A methionine on a helix, close to an aspartate and a tyrosine, marks the site examined here on the receiver domain of a two-component response regulator from Flavobacteriaceae. The site continued across a neighbouring strand to a glutamate on another helix. All structures and binding effects described here came from computation, and none was measured.

Target sequence: MKMIQILIIEDDDVTNFITETKLNEIGLHHIAIVTNGQMGIDYLKGNDCPDLILLDINMPILDGWEFLAAKKRLGLCPNIPIIITTSSGRPEDRFKATTFKDIYEYLEKPVNFDVLQRLLLNLEKKKLEC

Starting nanobody sequence: QVQLVESGGGLVQPGGSLRLSCAASGFTLNFFSMGWFRQDPGKEREFVAALDLYDGSTAYADSVKGRFTISRDNAKNTLYLQMNNPKPEDTAVYYCARSNSYRPITSAARVRYWGQGTQVTVSS

A model of the two together, with the target as the first chain:
């Protein structure tokens, strides 16, 4: 799974540095980082689809919900798993995530990297079974 | 796979000019941040210039502001460093660099891909 392509959509630079560092530590090096939903849409329009999207909801310019709606409307990269990360503990936000078909998981910040790593291993296992 | 290959280094006289090139492969120059770092023997790599490939914003080390210009040619998938009015203290190995992020990289710790380096020598 060392060749998987990960798109991170997250505006916080410290979070991005930590996440990238942790992913590199487990051998995942094919990473692209953008910091708002519009950059995320532009990335999906201009590049091959990633194997996974890590999506922060609370971002400037175009937030994570607006990103998801735009991605669906434009038909960009369907069936790519998305892991949502958010600082929100509100049940209505977790429920809102269930209305999008591509959401693989919903993680509250601060993201537990052990949980993230297990999710990534499960995605790798499912890919092999296909 | 991402590869960065520098060229254009060599000997230049003070007050002259030199243009460094960095040919990129494995990605297009429409996302990420790229830049130039330099290194004297026995020292750490020093930030020179950076370019956010998405929005075009730049950053320069104070020691090169007004003399060096970072640019790109997307058709050639190539990043450039135009070195005008070089000084003997600009003598170094220059490295092309890319992060996985987009804000101009001003720290070597943020670099994820390095080129092999090209020597620039400014005669004294």
């Amino acid at each position: 799974m060392k060749m998987i392509q990960i798109l991170i959509i997250e505006d916080d630079d410290v979070t991005n540095f930590i996440t990238e560092t942790k992913l590199n530590e487990i051998g995942l090096h094919h990473i692209a980082i953008v910091t708002n939903g519009q950059m995320g849409i532009d990335y999906l329009k201009g590049n091959d689809c990633p194997d996974l999207i890590l999506l922060d909801i609370n971002m400037p310019i175009l937030d994570g919900w607006e990103f998801l709606a735009a991605k669906k409307r434009l038909g960009l990269c369907p069936n790519i798993p998305i892991i949502i990360t958010t600082s929100s503990g509100r049940p209505e936000d977790r429920f809102k995530a269930t209305t999008f078909k591509d959401i693989y998981e919903y993680l509250e910040k601060p993201v537990n990297f052990d949980v993230l790593q297990r999710l990534l291993l499960n995605l790798e296992k499912k890919k092999l079974e296909c | 796979q991402v590869q960065l290959v520098e060229s254009g280094g060599g000997l230049v006289q003070p007050g002259g000019s030199l243009r460094l090139s960095c040919a990129a492969s494995g990605f297009t120059l429409n996302f990420f941040s790229m830049g130039w770092f330099r290194q004297d023997p026995g020292k750490e790599r020093e930030f020179v210039a950076a370019l956010d490939l998405y929005d075009g914003s730049t950053a320069y080390a104070d020691s090169v502001k007004g003399r060096f210009t970072i640019s790109r040619d997307n058709a050639k998938n190539t990043l450039y460093l135009q070195m005008n009015n070089p000084k003997p203290e600009d003598t170094a190995v220059y490295y092309c660099a890319r992060s996985n992020s987009y804000r101009p990289i001003t720290s070597a710790a943020r670099v994820r891909y390095w080129g092999q380096g090209t020597q620039v020598t400014v005669s004294s």

Residues were numbered sequentially along each chain, without an antibody numbering scheme. Initially, the binder's CDR1 and CDR2 met the target around Met39, Asp42 and Tyr43, while CDR3 ran along the strand at Ile33 and reached Glu20. Each mutant was made from the running best and compared with it.

## Arg112Asp

For mutant Arg112Asp, predicted target affinity was far lower than that of the running best. In CDR3, Arg112 had rested against target Glu20 and formed a salt bridge with it. Aspartate probably replaced attraction with repulsion, and no reliable binding orientation emerged.

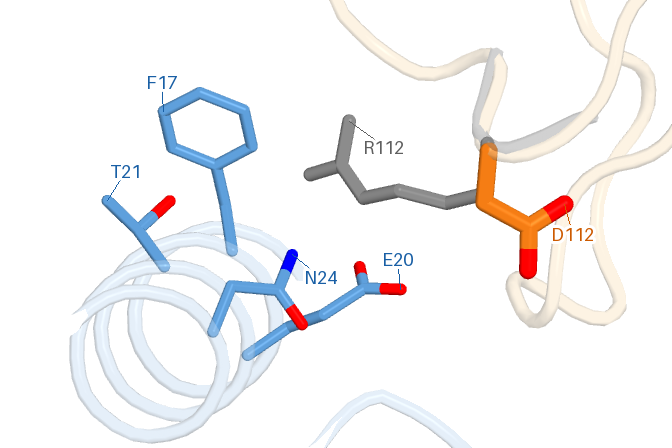
Arg112Asp overlaid on the earlier design's pose near target Glu20, with the old side chain gray, the new one orange and target residues blue. The close-ups each come from a single predicted structure, whose polar contacts are dashed; only those that persist from model to model count as bonds in the text.

## Thr28Lys

Thr28Lys was predicted to make the nanobody bind better. In CDR1, threonine had only grazed target Asn47, whereas lysine hydrogen-bonded to the backbone of target Gly46, as binder Asn30 now did too. The longer side chain plausibly helped secure this edge of the site, and the mutation was retained.

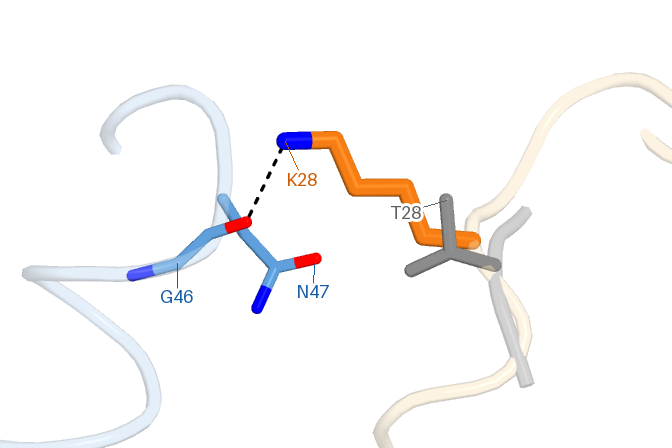
Thr28Lys beside target Gly46 and Asn47.

## Ser101Lys

With Ser101Lys, predicted affinity worsened sharply. The small CDR3 serine had lain against target Ile33, and the mutant could not be placed with confidence. A long, charged side chain may not have fitted against this hydrophobic strand residue.

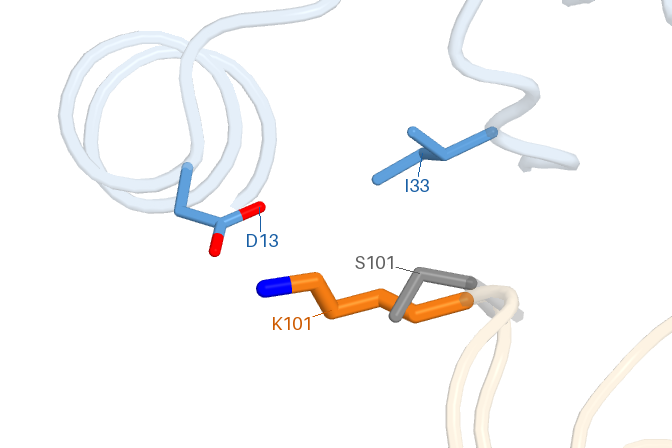
Ser101Lys with target Asp13 and Ile33.

## Arg98Lys + Arg112Gly

Mutant Arg98Lys + Arg112Gly had much lower predicted affinity and no dependable modelled complex. Binder Arg98 had only brushed target Ile31, while Arg112 had paired with target Glu20. Losing that salt bridge was the likelier cause, although this pair could not separate the effects.

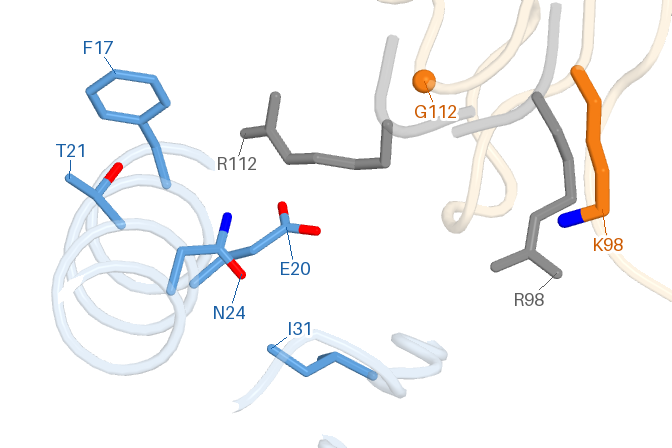
Arg98Lys + Arg112Gly near target Glu20 and Ile31.

## Asn100Trp

Asn100Trp was expected to make binding far worse. This CDR3 asparagine had hydrogen-bonded to target Glu20, contacted target Ile31 and paired backbone to backbone with target Ile33. The mutant's placement was uncertain, perhaps because the bulky indole kept the loop from approaching the strand.

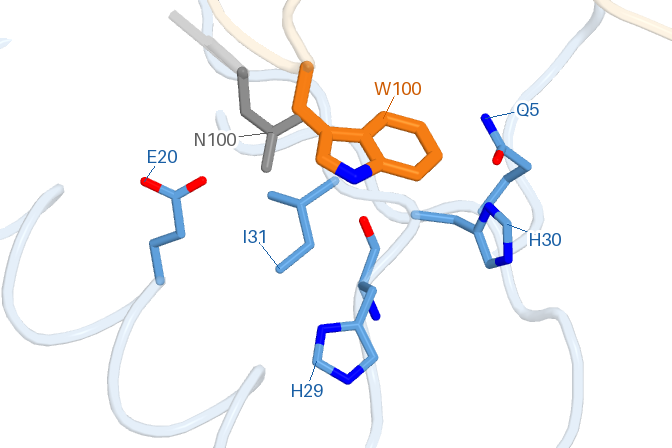
Asn100Trp near target Glu20, His29 and Ile31.

## Phe31Arg

After Phe31Arg, computed affinity fell steeply, and no convincing complex was found. The CDR1 phenylalanine had nestled against target Val34, Asp42 and Tyr43. Despite the nearby acid, arginine was apparently a poor substitute for a hydrophobic ring.

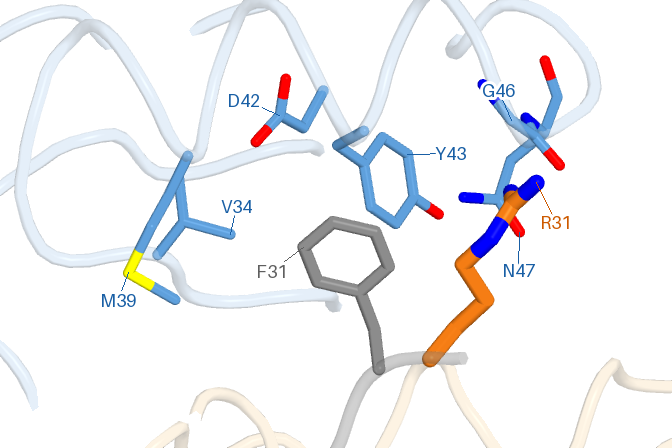
Phe31Arg overlaid on the earlier design's pose at target Val34, Asp42 and Tyr43.

## Ser101Thr

For mutant Ser101Thr, predicted affinity was similar to that of the running best. Threonine preserved the contact with target Ile33 and added a hydrogen bond to its backbone. The extra bond brought no evident advantage, and serine stayed.

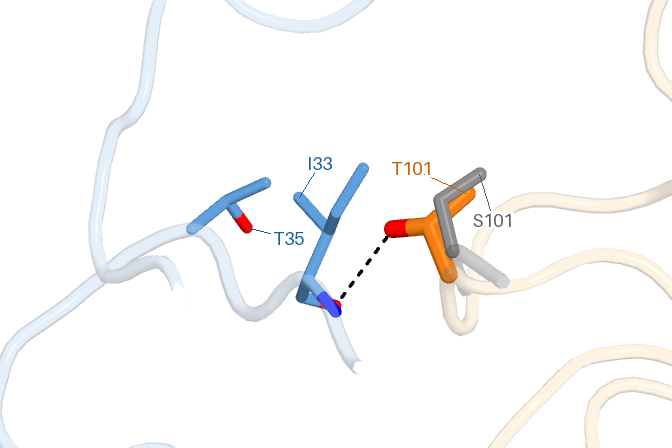
Ser101Thr beside target Ile33 and Thr35.

## Asp52Asn + Arg110Val

Asp52Asn + Arg110Val was predicted to improve binding, and both mutations were carried forward. Position 52 in CDR2 made no stable target contact as either residue. In CDR3, Arg110 had leaned on target Phe17, a contact that valine gave up. The contacts did not explain the gain, and neither mutation could be credited alone.

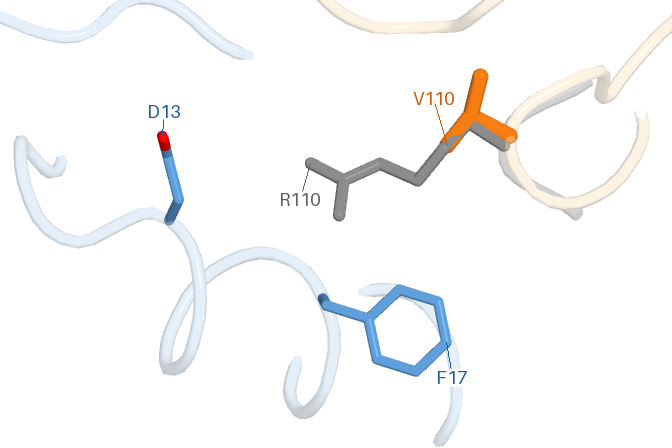
Arg110Val, from the double mutant, near target Asp13 and Phe17.

## Asn100Ser

With Asn100Ser, predicted affinity worsened. Serine kept the hydrogen bond to target Glu20 and the backbone pairing with target Ile33, and even gained a bond to the backbone of target Ile31. It no longer packed against Glu20, so it may have filled the space less well than asparagine.

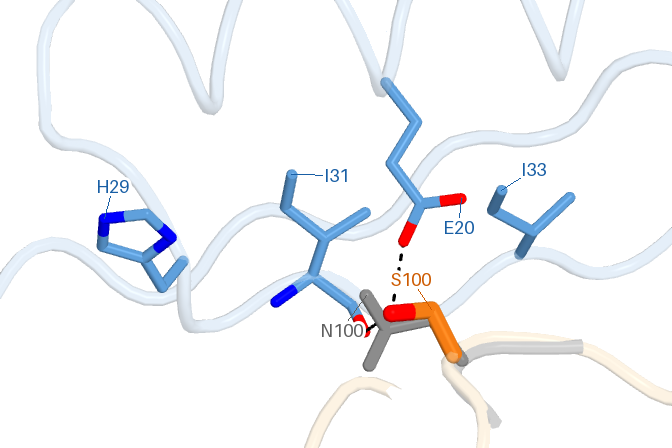
Asn100Ser among target Glu20, Ile31 and Ile33.

## Tyr102Leu

Mutant Tyr102Leu had higher predicted affinity and became the running best. The CDR3 tyrosine had hydrogen-bonded to target Thr35 and lain against both it and target Met39. Leucine kept only the methionine contact, and a salt bridge between binder Arg103 and target Asp13 also disappeared. An aliphatic side chain may simply have suited the methionine better, although the lost contacts left the gain hard to explain.

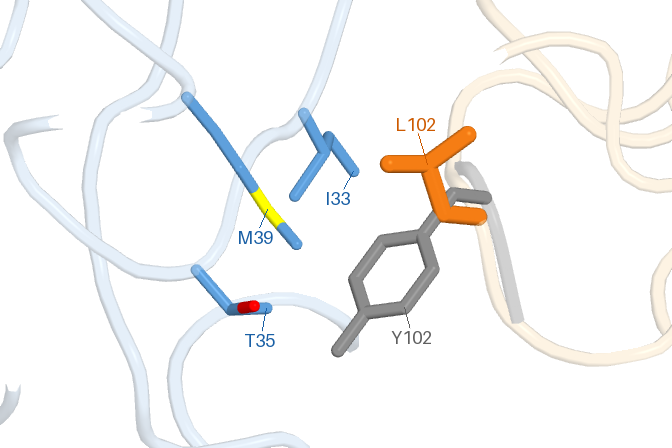
Tyr102Leu beside target Thr35 and Met39.

## Asn30Val

Asn30Val was modelled as making the nanobody bind worse. Asparagine had hydrogen-bonded to target Asn47 and the Gly46 backbone, whereas valine only skimmed them, and binder Lys28 lost its bond to Gly46 as well. Binder Arg103 regained its salt bridge to target Asp13, which apparently did not compensate.

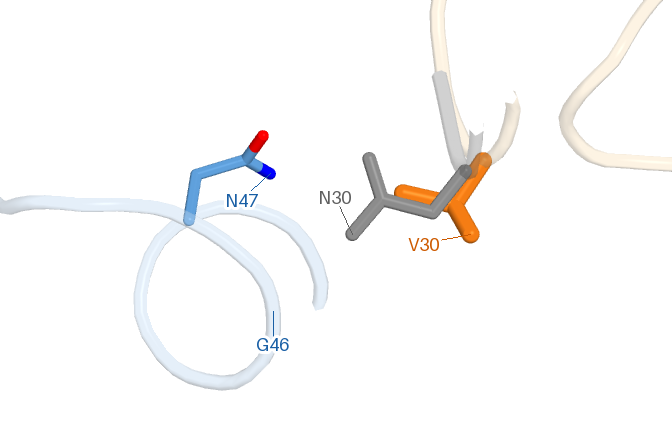
Asn30Val beside target Gly46 and Asn47.

## Arg112Gly

With Arg112Gly alone, predicted affinity worsened greatly. Glycine made no lasting target contact, and renewed packing of binder Asn100 against target Glu20 did not make up for the missing salt bridge. This supported the inference that removing Arg112 could by itself account for the earlier double mutant's decline.

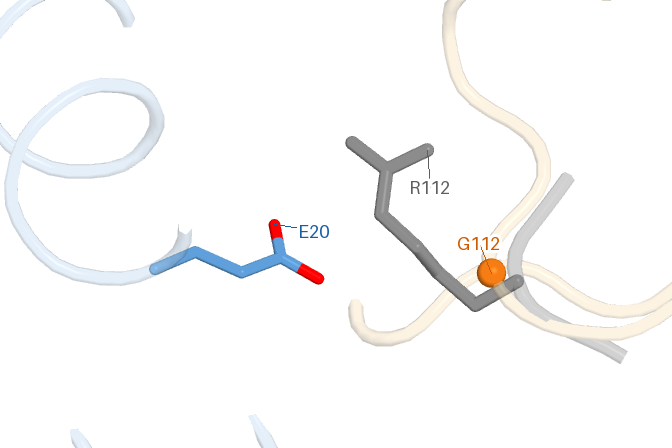
Arg112Gly opposite target Glu20.

## Lys28Asn

For mutant Lys28Asn, predicted affinity was lower. Asparagine still bonded to the target Gly46 backbone, but binder Asn30 lost its own bond there, and binder Phe31 lost contact with target Val34. Although binder Asn100 gained packing against target Glu20, the shorter side chain seemed to seat CDR1 less well.

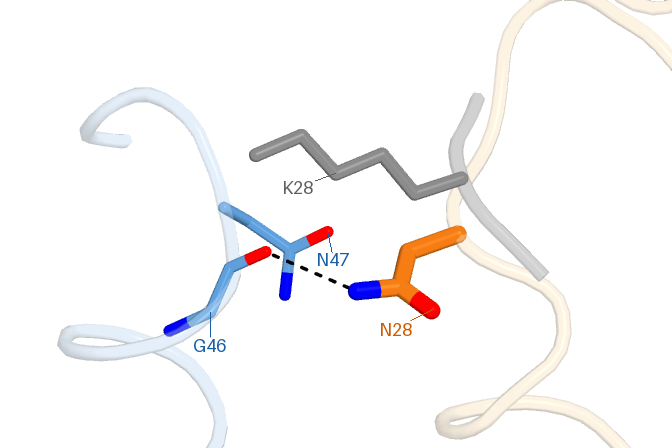
Lys28Asn beside target Gly46 and Asn47.

## Phe31Lys + Tyr113Val

Phe31Lys + Tyr113Val was predicted to weaken binding severely, leaving no trustworthy arrangement of the complex. Binder Phe31 had covered target Val34, Met39, Asp42 and Tyr43, while Tyr113 in CDR3 had hydrogen-bonded to the target His29 backbone. The result resembled Phe31Arg, but either mutation could have contributed.

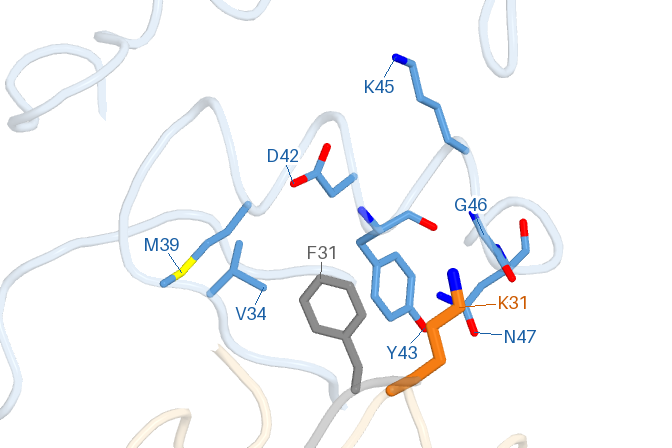
Phe31Lys, from the double mutant, overlaid on the earlier design's pose at target Val34, Met39, Asp42 and Tyr43.

## Asn30Asp + Ser101Thr

With Asn30Asp + Ser101Thr, computed affinity declined. Aspartate kept the bond to target Asn47 but lost that to the Gly46 backbone, threonine remained against target Ile33, and binder Arg103 again paired with target Asp13. Since Ser101Thr had been neutral in an earlier background, the likelier cause was aspartate, whose carboxylate cannot donate a hydrogen bond to a backbone carbonyl.

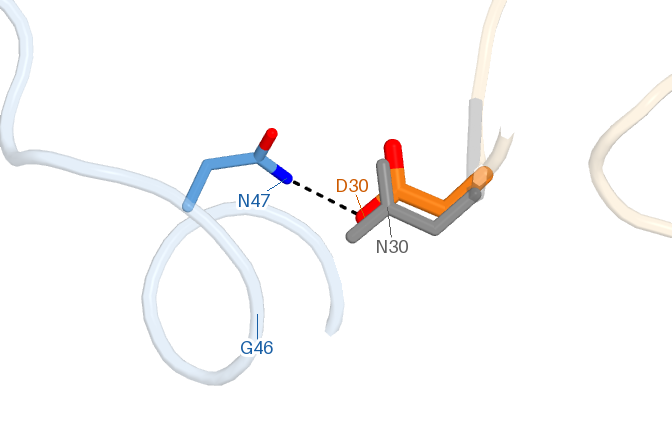
Asn30Asp, from the double mutant, beside target Gly46 and Asn47.

## Tyr54Asp

Mutant Tyr54Asp showed far lower predicted affinity and could not be positioned reliably. The CDR2 tyrosine had rested on target Met39 and Asp42, hydrogen-bonding to the latter. Aspartate removed the ring and probably brought like charges together.

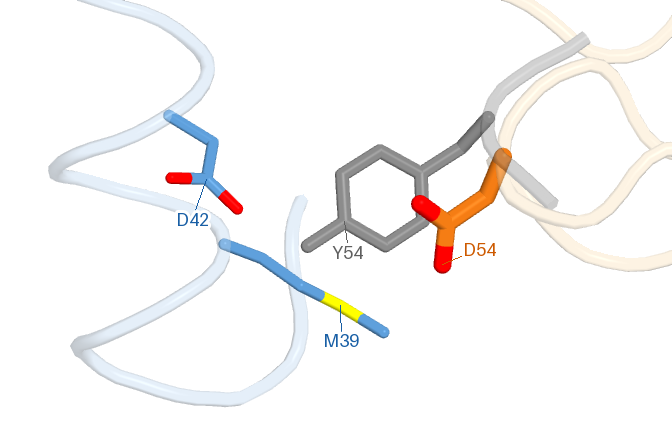
Tyr54Asp overlaid on the earlier design's pose at target Met39 and Asp42.

## Ser101Ala

Ser101Ala was expected to make little difference to binding and was not retained. Alanine still touched target Ile33, and the salt bridge from binder Arg103 to target Asp13 returned. Together with the threonine and lysine mutants, this suggested that small size mattered more here than a hydroxyl.

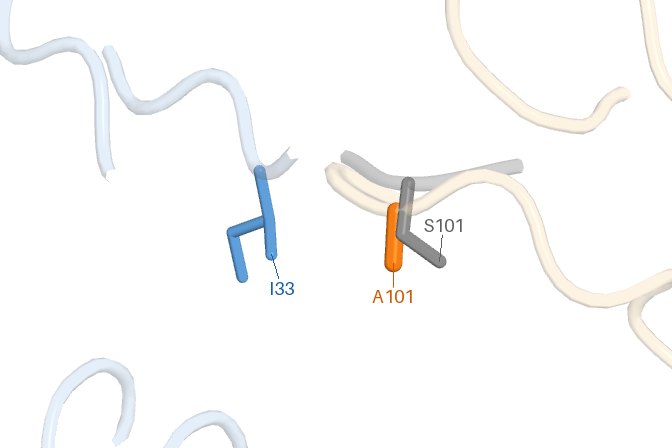
Ser101Ala against target Ile33.

## Phe31Gly + Arg112Phe

With Phe31Gly + Arg112Phe, predicted affinity dropped greatly, and no credible complex formed. Glycine removed the ring that had met target Val34, Met39, Asp42 and Tyr43, while phenylalanine offered no charge to target Glu20. Both positions had proved sensitive in single mutants, so either change might have sufficed.

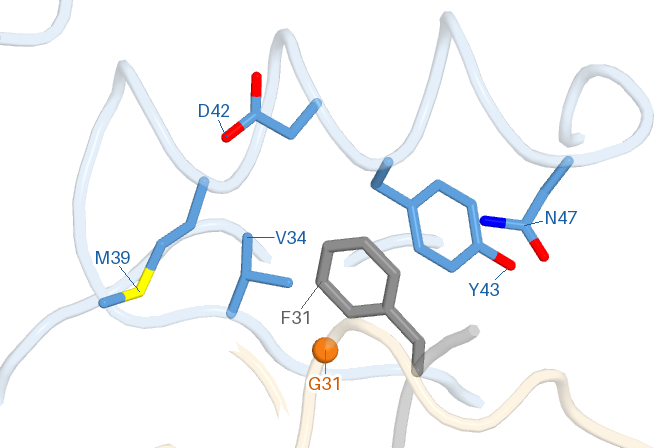
Phe31Gly, from the double mutant, at target Val34, Met39, Asp42 and Tyr43.

## What the predictions favored

The best design overall carried Thr28Lys + Asp52Asn + Tyr102Leu + Arg110Val. It was predicted to bind far better than the starting nanobody, and its interface was modelled with confidence.

Final sequence: QVQLVESGGGLVQPGGSLRLSCAASGFKLNFFSMGWFRQDPGKEREFVAALNLYDGSTAYADSVKGRFTISRDNAKNTLYLQMNNPKPEDTAVYYCARSNSLRPITSAAVVRYWGQGTQVTVSS

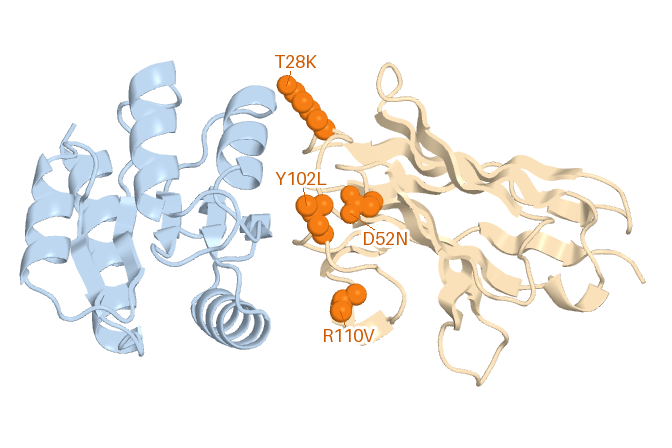
The whole final complex, with the target pale blue, the binder pale orange and side chains that differ from the start as orange spheres.

The predictions favored a binder that covered the target's helical patch around Met39, Asp42 and Tyr43 with an aromatic ring at position 31, a hydrogen-bonding tyrosine at 54 and leucine at 102. At the target's Gly46 and Asn47 edge, they favored hydrogen-bond donors, with lysine at binder position 28 and asparagine at 30. Along the target strand, they preferred asparagine at binder position 100, paired through its backbone with Ile33, followed by a small residue at 101. Target Glu20 was best matched by arginine at binder position 112, whereas salt bridges to target Asp13 appeared dispensable.

The predictions disfavored acidic side chains facing target Glu20 or Asp42, large residues at binder positions 100 and 101, and loss of the ring at 31 or the positive charge at 112. Additional hydrogen bonds did not in themselves ensure higher predicted affinity.